# Design review: a minibinder against a bacterial SH3 domain-containing protein

The target is a bacterial SH3 domain-containing protein, possibly a single domain of it.

Target sequence: METKSYLVVQAHTSAYPEPITFEKGAPLVIGEKYEGPEDWDDWFFCDTPGQRGGWVPAQLIEVINGTNARARDDYTAKELNVREGDALLGLKILNGWCWCSNPDSSESGWVPLANLRETCP

Starting binder sequence: LAERLFRELTGDQQERMRRILRKLEAYIEAKAAGGDSEEAIDIVRRSSMAEEYAVQQYRRFARAGKSYEEFLAFMIRRMQ

Predicted structure:
């Protein structure tokens, strides 16, 4: 696991009230592939029983057949609310997003890499 | 009709929807200026996952020839 220090250069606020969250082995139904203009992000909009759907990185999806799949690992689509100037610790990067921890709040979540600047020498 | 559906959202849902729509409007304006301009791409790259979903649905509805009102009603119903 490789950690890096980041400075938030643009604020980020999540708009999902209930981010999709599951454990390894959870059943998933694969929906739309993300097809945004900005890149080749490998995200799929998935459903799981009892929750609103959400974006899931392709790396975490084990296809069983057709649109039926299961989770390769624990995951949450929880995003971290951050303001310009916040200092964060980045723990991993997947498909243009960084899983960060805010040491001041002890909260963790995804932040777009485009909103961050690495501060480590 | 979208306005009526919007008024049925909770205050928290309304605030979240306003945030999403504000980002979407910025995307639409930037796209109108130059198609897939660097500004339009940068807006999406810096968006929340919910905002990226909204941009994708907007594009889908536009390609299907559906009105902005129909798109708004869809997004609001999905909120609750």
């Amino acid at each position: 696991m490789e950690t890096k220090s980041y400075l938030v250069v643009q604020a980020h606020t999540s708009a999902y009230p209930e981010p999709i969250t599951f454990e390894k082995g959870a059943p998933l139904v694969i929906g739309e592939k993300y097809e945004g203009p900005e890149d080749w992000d490998d995200w799929f909009f998935c459903d799981t029983p009892g929750q609103r759907g959400g974006w899931v990185p392709a790396q975490l999806i084990e296809v069983i057949n057709g649109t039926n799949a299961r989770a390769r690992d624990d995951y949450t689509a929880k995003e971290l609310n951050v303001r310009e100037g916040d200092a964060l610790l980045g723990l991993k990067i997947l498909n243009g997003w960084c899983w960060c921890s805010n040491p001041d709040s002890s909260e963790s979540g995804w932040v777009p890499l485009a909103n961050l600047r690495e501060t480590c020498p | 009709l979208a306005e009526r559906l919007f008024r049925e959202l909770t205050g928290d849902q309304q605030e979240r929807m306003r945030r999403i729509l504000r980002k979407l409007e910025a995307y639409i304006e930037a796209k109108a200026a130059g198609g897939d301009s660097e500004e339009a791409i940068d807006i999406v790259r810096r968006s929340s996952m919910a905002e990226e979903y909204a941009v994708q649905q907007y594009r889908r509805f536009a390609r299907a020839g559906k009105s902005y009102e129909e798109f708004l009603a869809f997004m609001i119903r999905r909120m609750q």

All structures and effects on binding described here are computed predictions, not measurements.

## Helices 2 and 4 and the C terminus

Step 1 changes the binder's Q to F at position 56 and Q to Y at position 80. Q56, in helix 4, hydrogen-bonds to target E32 and the backbone of K33 and E35, and rests against Y34. The terminal Q80 grazes target R52.

On this prediction, the pair would make binding weaker, so the starting design remains the template, the best design so far. The variant cannot be placed reliably on the target. Phenylalanine's inability to make glutamine's hydrogen bonds may matter in this background.

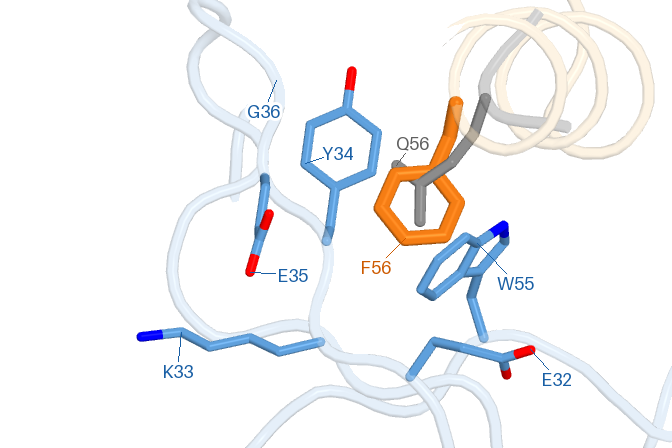
Q to F at position 56 near target E32, K33, Y34 and E35, with the old side chain gray, the new one orange and target residues blue. Only one of the repeated predictions is pictured each time, with dashes for its possible hydrogen bonds; the discussion ignores those that don't recur across predictions.

Step 2 changes R to G at position 16 and E to R at position 52. R16, in helix 2, lies against target A15 and P17. E52, in helix 4, touches target Y34 and sits near the similarly charged E38.

The way I see it, the pair is a large predicted gain for binding, and it becomes the template. Binder R52 forms a salt bridge with target E38 and contacts Y34, W40 and W97, while G16 only brushes A15. Relieving repulsion and covering aromatic rings plausibly help, though neither mutation is tested alone.

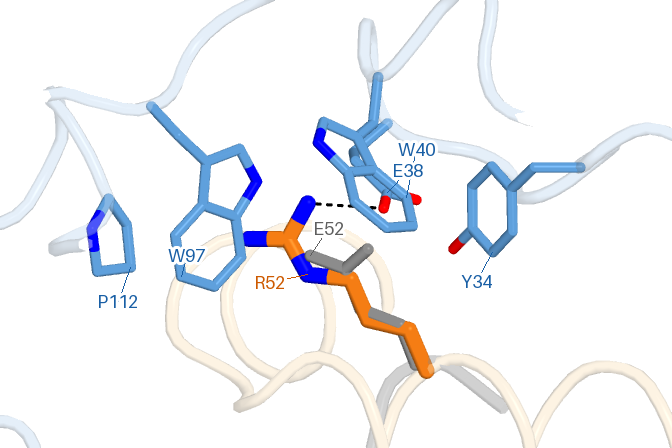
E to R at position 52, with target Y34, E38, W40 and W97.

Step 3 changes R to F at position 19, where the helix 2 arginine contacts target T13 and A15.

For this variant, the predicted affinity improves greatly, and F19 is carried forward. It touches the same residues, so a neutral ring probably suits their methyl groups better than a charged chain does. Elsewhere, binder R59 gains a hydrogen bond to target Y34. Binder R52 loses target Y34 and its salt bridge to E38, which suggests that bridge is dispensable.

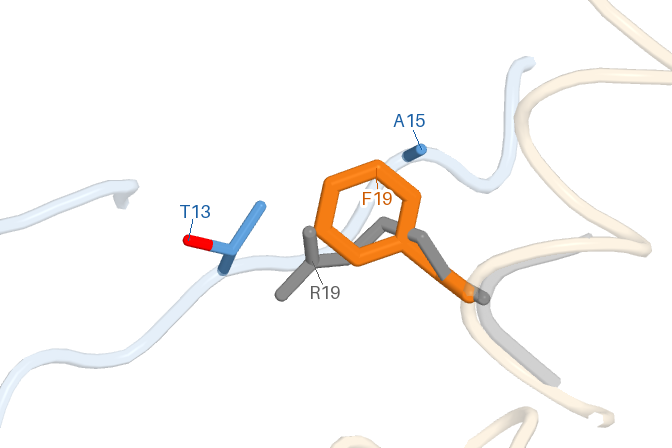
R to F at position 19, with target T13 and A15.

## The central loop and its flanking helices

Step 4 changes R to K at position 45, S to Y at position 48 and R to I at position 52. R45, in helix 3, contacts target E38, hydrogen-bonds to its backbone and forms a salt bridge with D39. The loop residue S48 touches target S14, and binder R52 lies against W40 and W97.

The variant's predicted binding falls far short of the template's. No dependable pose emerges, so crowding by tyrosine and loss of the arginines' reach are only possible causes.

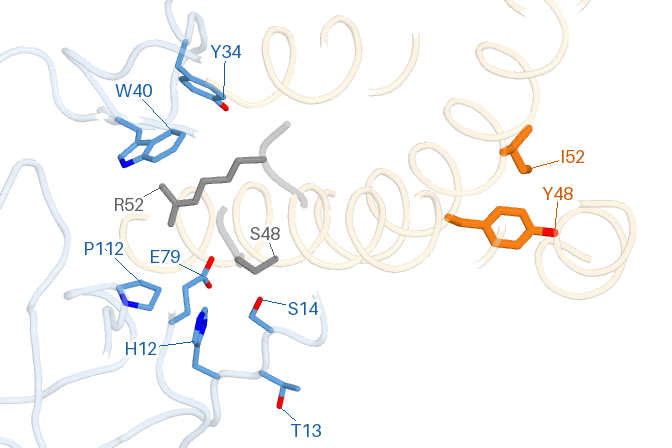
R to I at position 52 and S to Y at position 48, overlaid on the template's pose near target S14, Y34 and W40.

Step 5 changes Q to N at position 56 and R to K at position 60. Q56 still bonds to target E32, K33 and E35, and R60 forms a salt bridge with E32.

When these mutations are introduced, the modelled complex is weaker. N56 contacts target Y34 and W55 but keeps only the hydrogen bond to E35, and K60 hardly reaches E32. The replacements are chemically similar but probably too short.

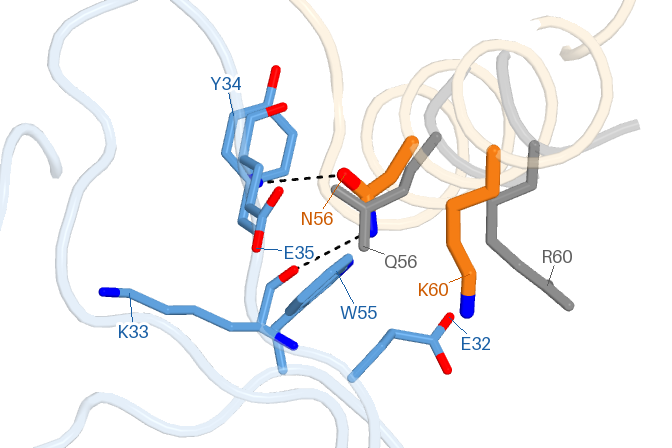
Q to N at position 56 and R to K at position 60, with target E32, Y34 and E35.

Step 6 changes K to V at position 31, S to M at position 47 and R to A at position 52. K31 has no lasting target contact, S47 skims target H12, W97 and P112, and binder R52 rests on W40 and W97.

Against the target, this form is predicted to perform far worse than the template. V31 and M47 add no firm contact, and A52 touches target Y34 and W40 but misses W97. Losing the long side chain over the tryptophans is a likely contributor.

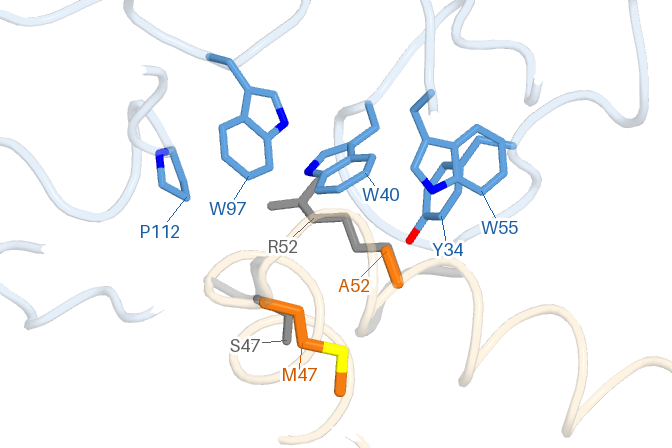
R to A at position 52 and S to M at position 47, with target Y34, W40 and W97.

Step 7 changes M to A at position 49, Q to I at position 57 and R to K at position 59. M49 nestles among target W40, W43, W55, E79, W97 and W110, with its backbone hydrogen-bonded to W55 and E79. Q57 bonds to target E32, while R59 bonds to Y34 and the E35 backbone and pairs with E38.

On this prediction, the trio would make binding much weaker. The bound arrangement is uncertain. Emptying the tryptophan pocket is my main suspect, although the other mutations may remove polar contacts too.

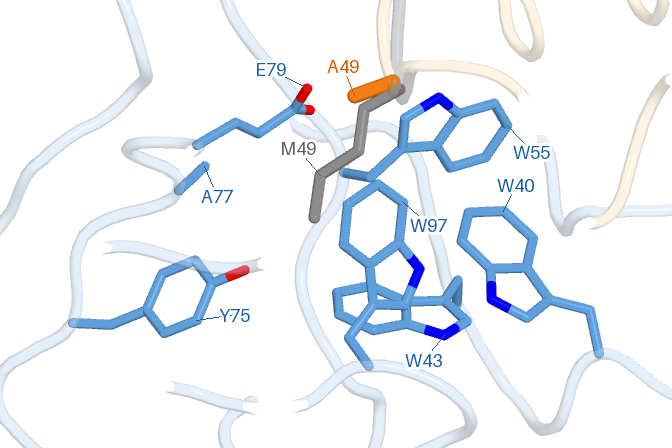
M to A at position 49, with target W40, W43, W55 and W97.

Step 8 changes R to K at position 45, S to D at position 48 and E to Y at position 51. R45 engages target E38 and D39, S48 touches S14, and E51 grazes T13.

As I read it, this set is a large predicted loss for binding. K45 still touches target E38 but loses its hydrogen bond and salt bridge, and Y51 finds no steady partner. D48 bonds to the target A15 backbone but sits near E79, where repulsion may outweigh the new bond.

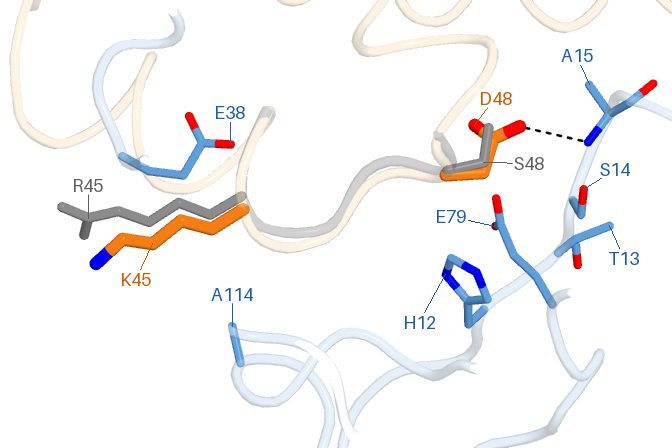
S to D at position 48 and R to K at position 45, with target S14, A15, E38 and E79.

Step 9 changes S to H at position 48, Y to N at position 53 and M to L at position 79. S48 touches target S14, and Y53 lies against F45 and W55. M79 contacts target Y16 and bonds through its backbone to target R52.

For this variant, the computed affinity declines sharply. Without a trustworthy pose, I can only suggest lost aromatic packing at position 53 or excess bulk at position 48.

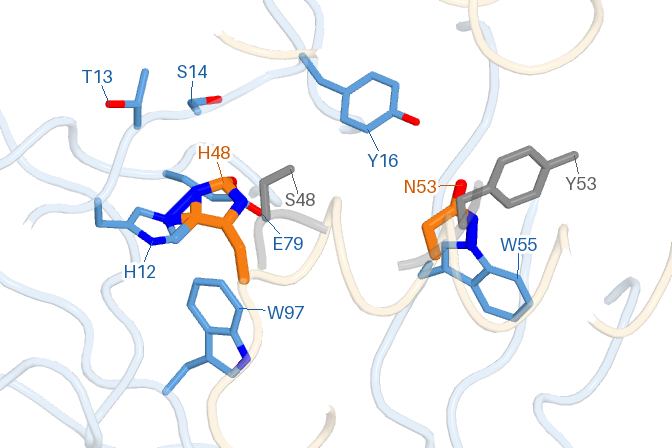
S to H at position 48 and Y to N at position 53, with target S14, Y16 and W55.

## Helix 2, the chain ends and position 56

Step 10 changes F to W at position 19, D to N at position 36 and E to N at position 51. F19 covers target T13 and A15, the loop residue D36 touches P37, and E51 brushes T13.

The variant's modelled binding underperforms the template by a wide margin. W19 keeps the same partners, but neither asparagine holds a contact, and binder R59 loses its bonds to target Y34 and E38. These scattered changes do not identify one cause.

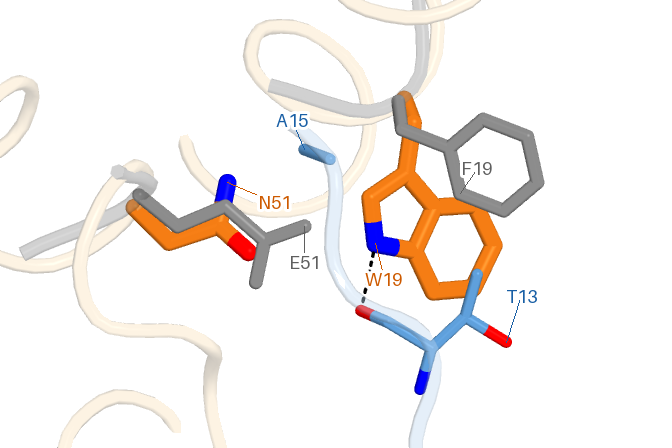
F to W at position 19 and E to N at position 51, with target T13 and A15.

Step 11 changes Q to Y at position 80, whose backbone hydrogen-bonds to target R52.

When this mutation is introduced alone, the predicted complex is weaker. Y80 keeps that bond, and binder R78 gains contact with target F45. However, M79 loses its backbone bond to target R52, so the end of the helix may sit less well.

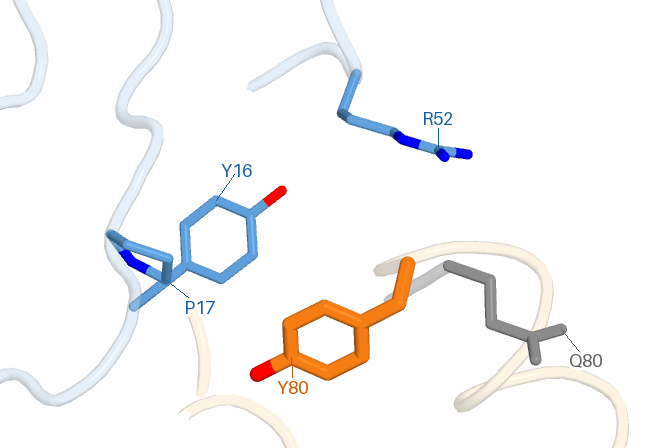
Q to Y at position 80, with target Y16, P17 and R52.

Step 12 changes G to R at position 16 and M to I at position 79. G16 skims target A15, while M79 engages target Y16 and R52.

This form is expected to perform worse against the target than the template. R16 regains target A15 and P17, but I79 loses Y16 and only grazes target R52. Branched isoleucine may lack methionine's reach, though the arginine could share the blame.

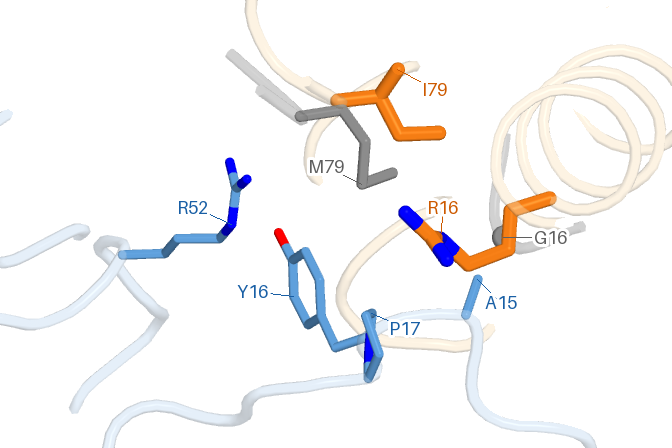
M to I at position 79 and G to R at position 16, with target A15, Y16, P17 and R52.

Step 13 changes L to S at position 1, Q to F at position 56 and Q to Y at position 80. L1 has no steady contact. Q56 bonds to target E32, K33 and E35 and touches Y34, and the Q80 backbone bonds to target R52.

On this prediction, the mutations would make binding stronger, and all three enter the template. F56 lies against target E32, Y34 and W55, Y80 adds contact with Y16, and S1 stays unengaged. Aromatic packing may now repay the lost hydrogen bonds. Since the same pair loses in step 1, the gain seems to depend on the mutations adopted in between, on S1, or on both.

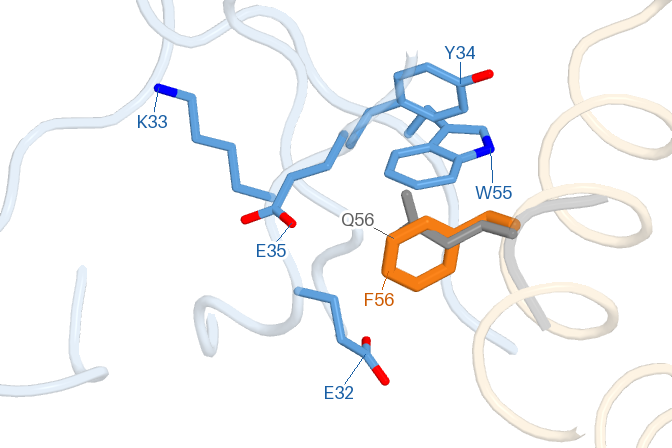
Q to F at position 56, with target E32, Y34 and W55.

## Around the target's aromatic cluster

Step 14 changes R to F at position 52 and R to L at position 78. Binder R52 rests on target W40 and W97. R78, in helix 5, contacts target F45, pairs with D47 and bonds to the backbone of target R52.

The way I see it, the pair is a large predicted loss for binding. The variant has no reliable placement. Both mutations remove positive charge facing an acidic target, which hydrophobic bulk may not compensate for.

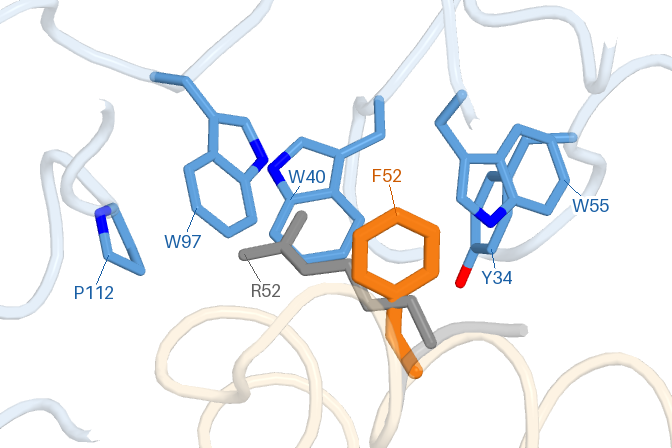
R to F at position 52, with target Y34, W40 and W97.

Step 15 changes S to T at position 47, where serine lightly touches target H12, W97 and P112.

For this variant, the predicted affinity declines. T47 remains marginal at the interface, while neighbouring R46 loses its hydrogen bond to target Q10. The added methyl group may shift the loop.

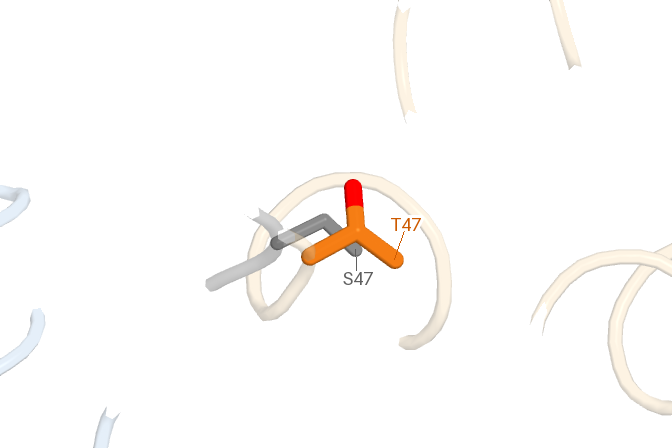
S to T at position 47, with no target residue near enough to be drawn.

Step 16 changes Y to V at position 53, where the ring spans target F45 and W55.

The variant's computed binding greatly underperforms the template. V53 keeps target W55 but loses F45, probably because it is too short to bridge them. The salt bridge from binder R52 to target E38 returns without offsetting the loss.

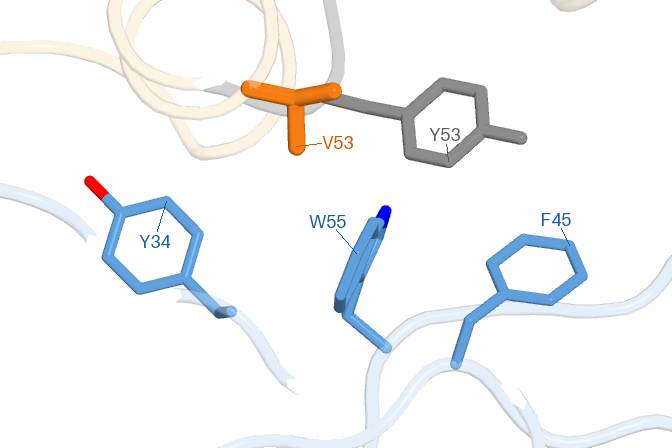
Y to V at position 53, with target Y34, F45 and W55.

## The whole interface

The best design comes from step 13 and is predicted to bind far better than the start. It carries S1, G16, F19, R52, F56 and Y80.

Final binder sequence: SAERLFRELTGDQQEGMRFILRKLEAYIEAKAAGGDSEEAIDIVRRSSMAERYAVFQYRRFARAGKSYEEFLAFMIRRMY

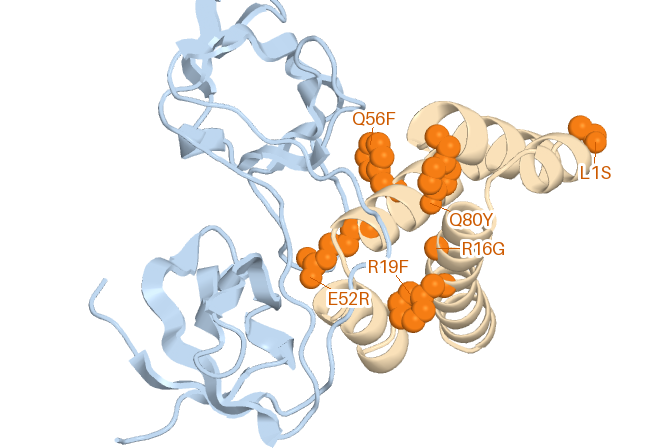
The final complex, with the target pale blue, the binder pale orange and side chains that differ from the start as orange spheres.

The predictions favor a binder whose helix 4 covers the target's aromatic cluster. That means a long hydrophobic M49 among the tryptophans, R52 over target W40 and W97, and an aromatic Y53 across target F45 and W55. On helix 2, they favor phenylalanine at position 19. Single mutations support F19 and Y53, whereas the case for M49 and R52 rests on contacts and combined mutations.

Around this core, the favored design directs R45, R59 and R78 toward target D39, E38 and D47. It also bonds R46 to target Q10 and sets M79 against target Y16. F56 and Y80 are favored only in the final combination.

The predictions argue against shrinking the core side chains, replacing the interface arginines even with lysine, or exchanging the small loop serines at positions 47 and 48 for bulkier, branched or acidic residues.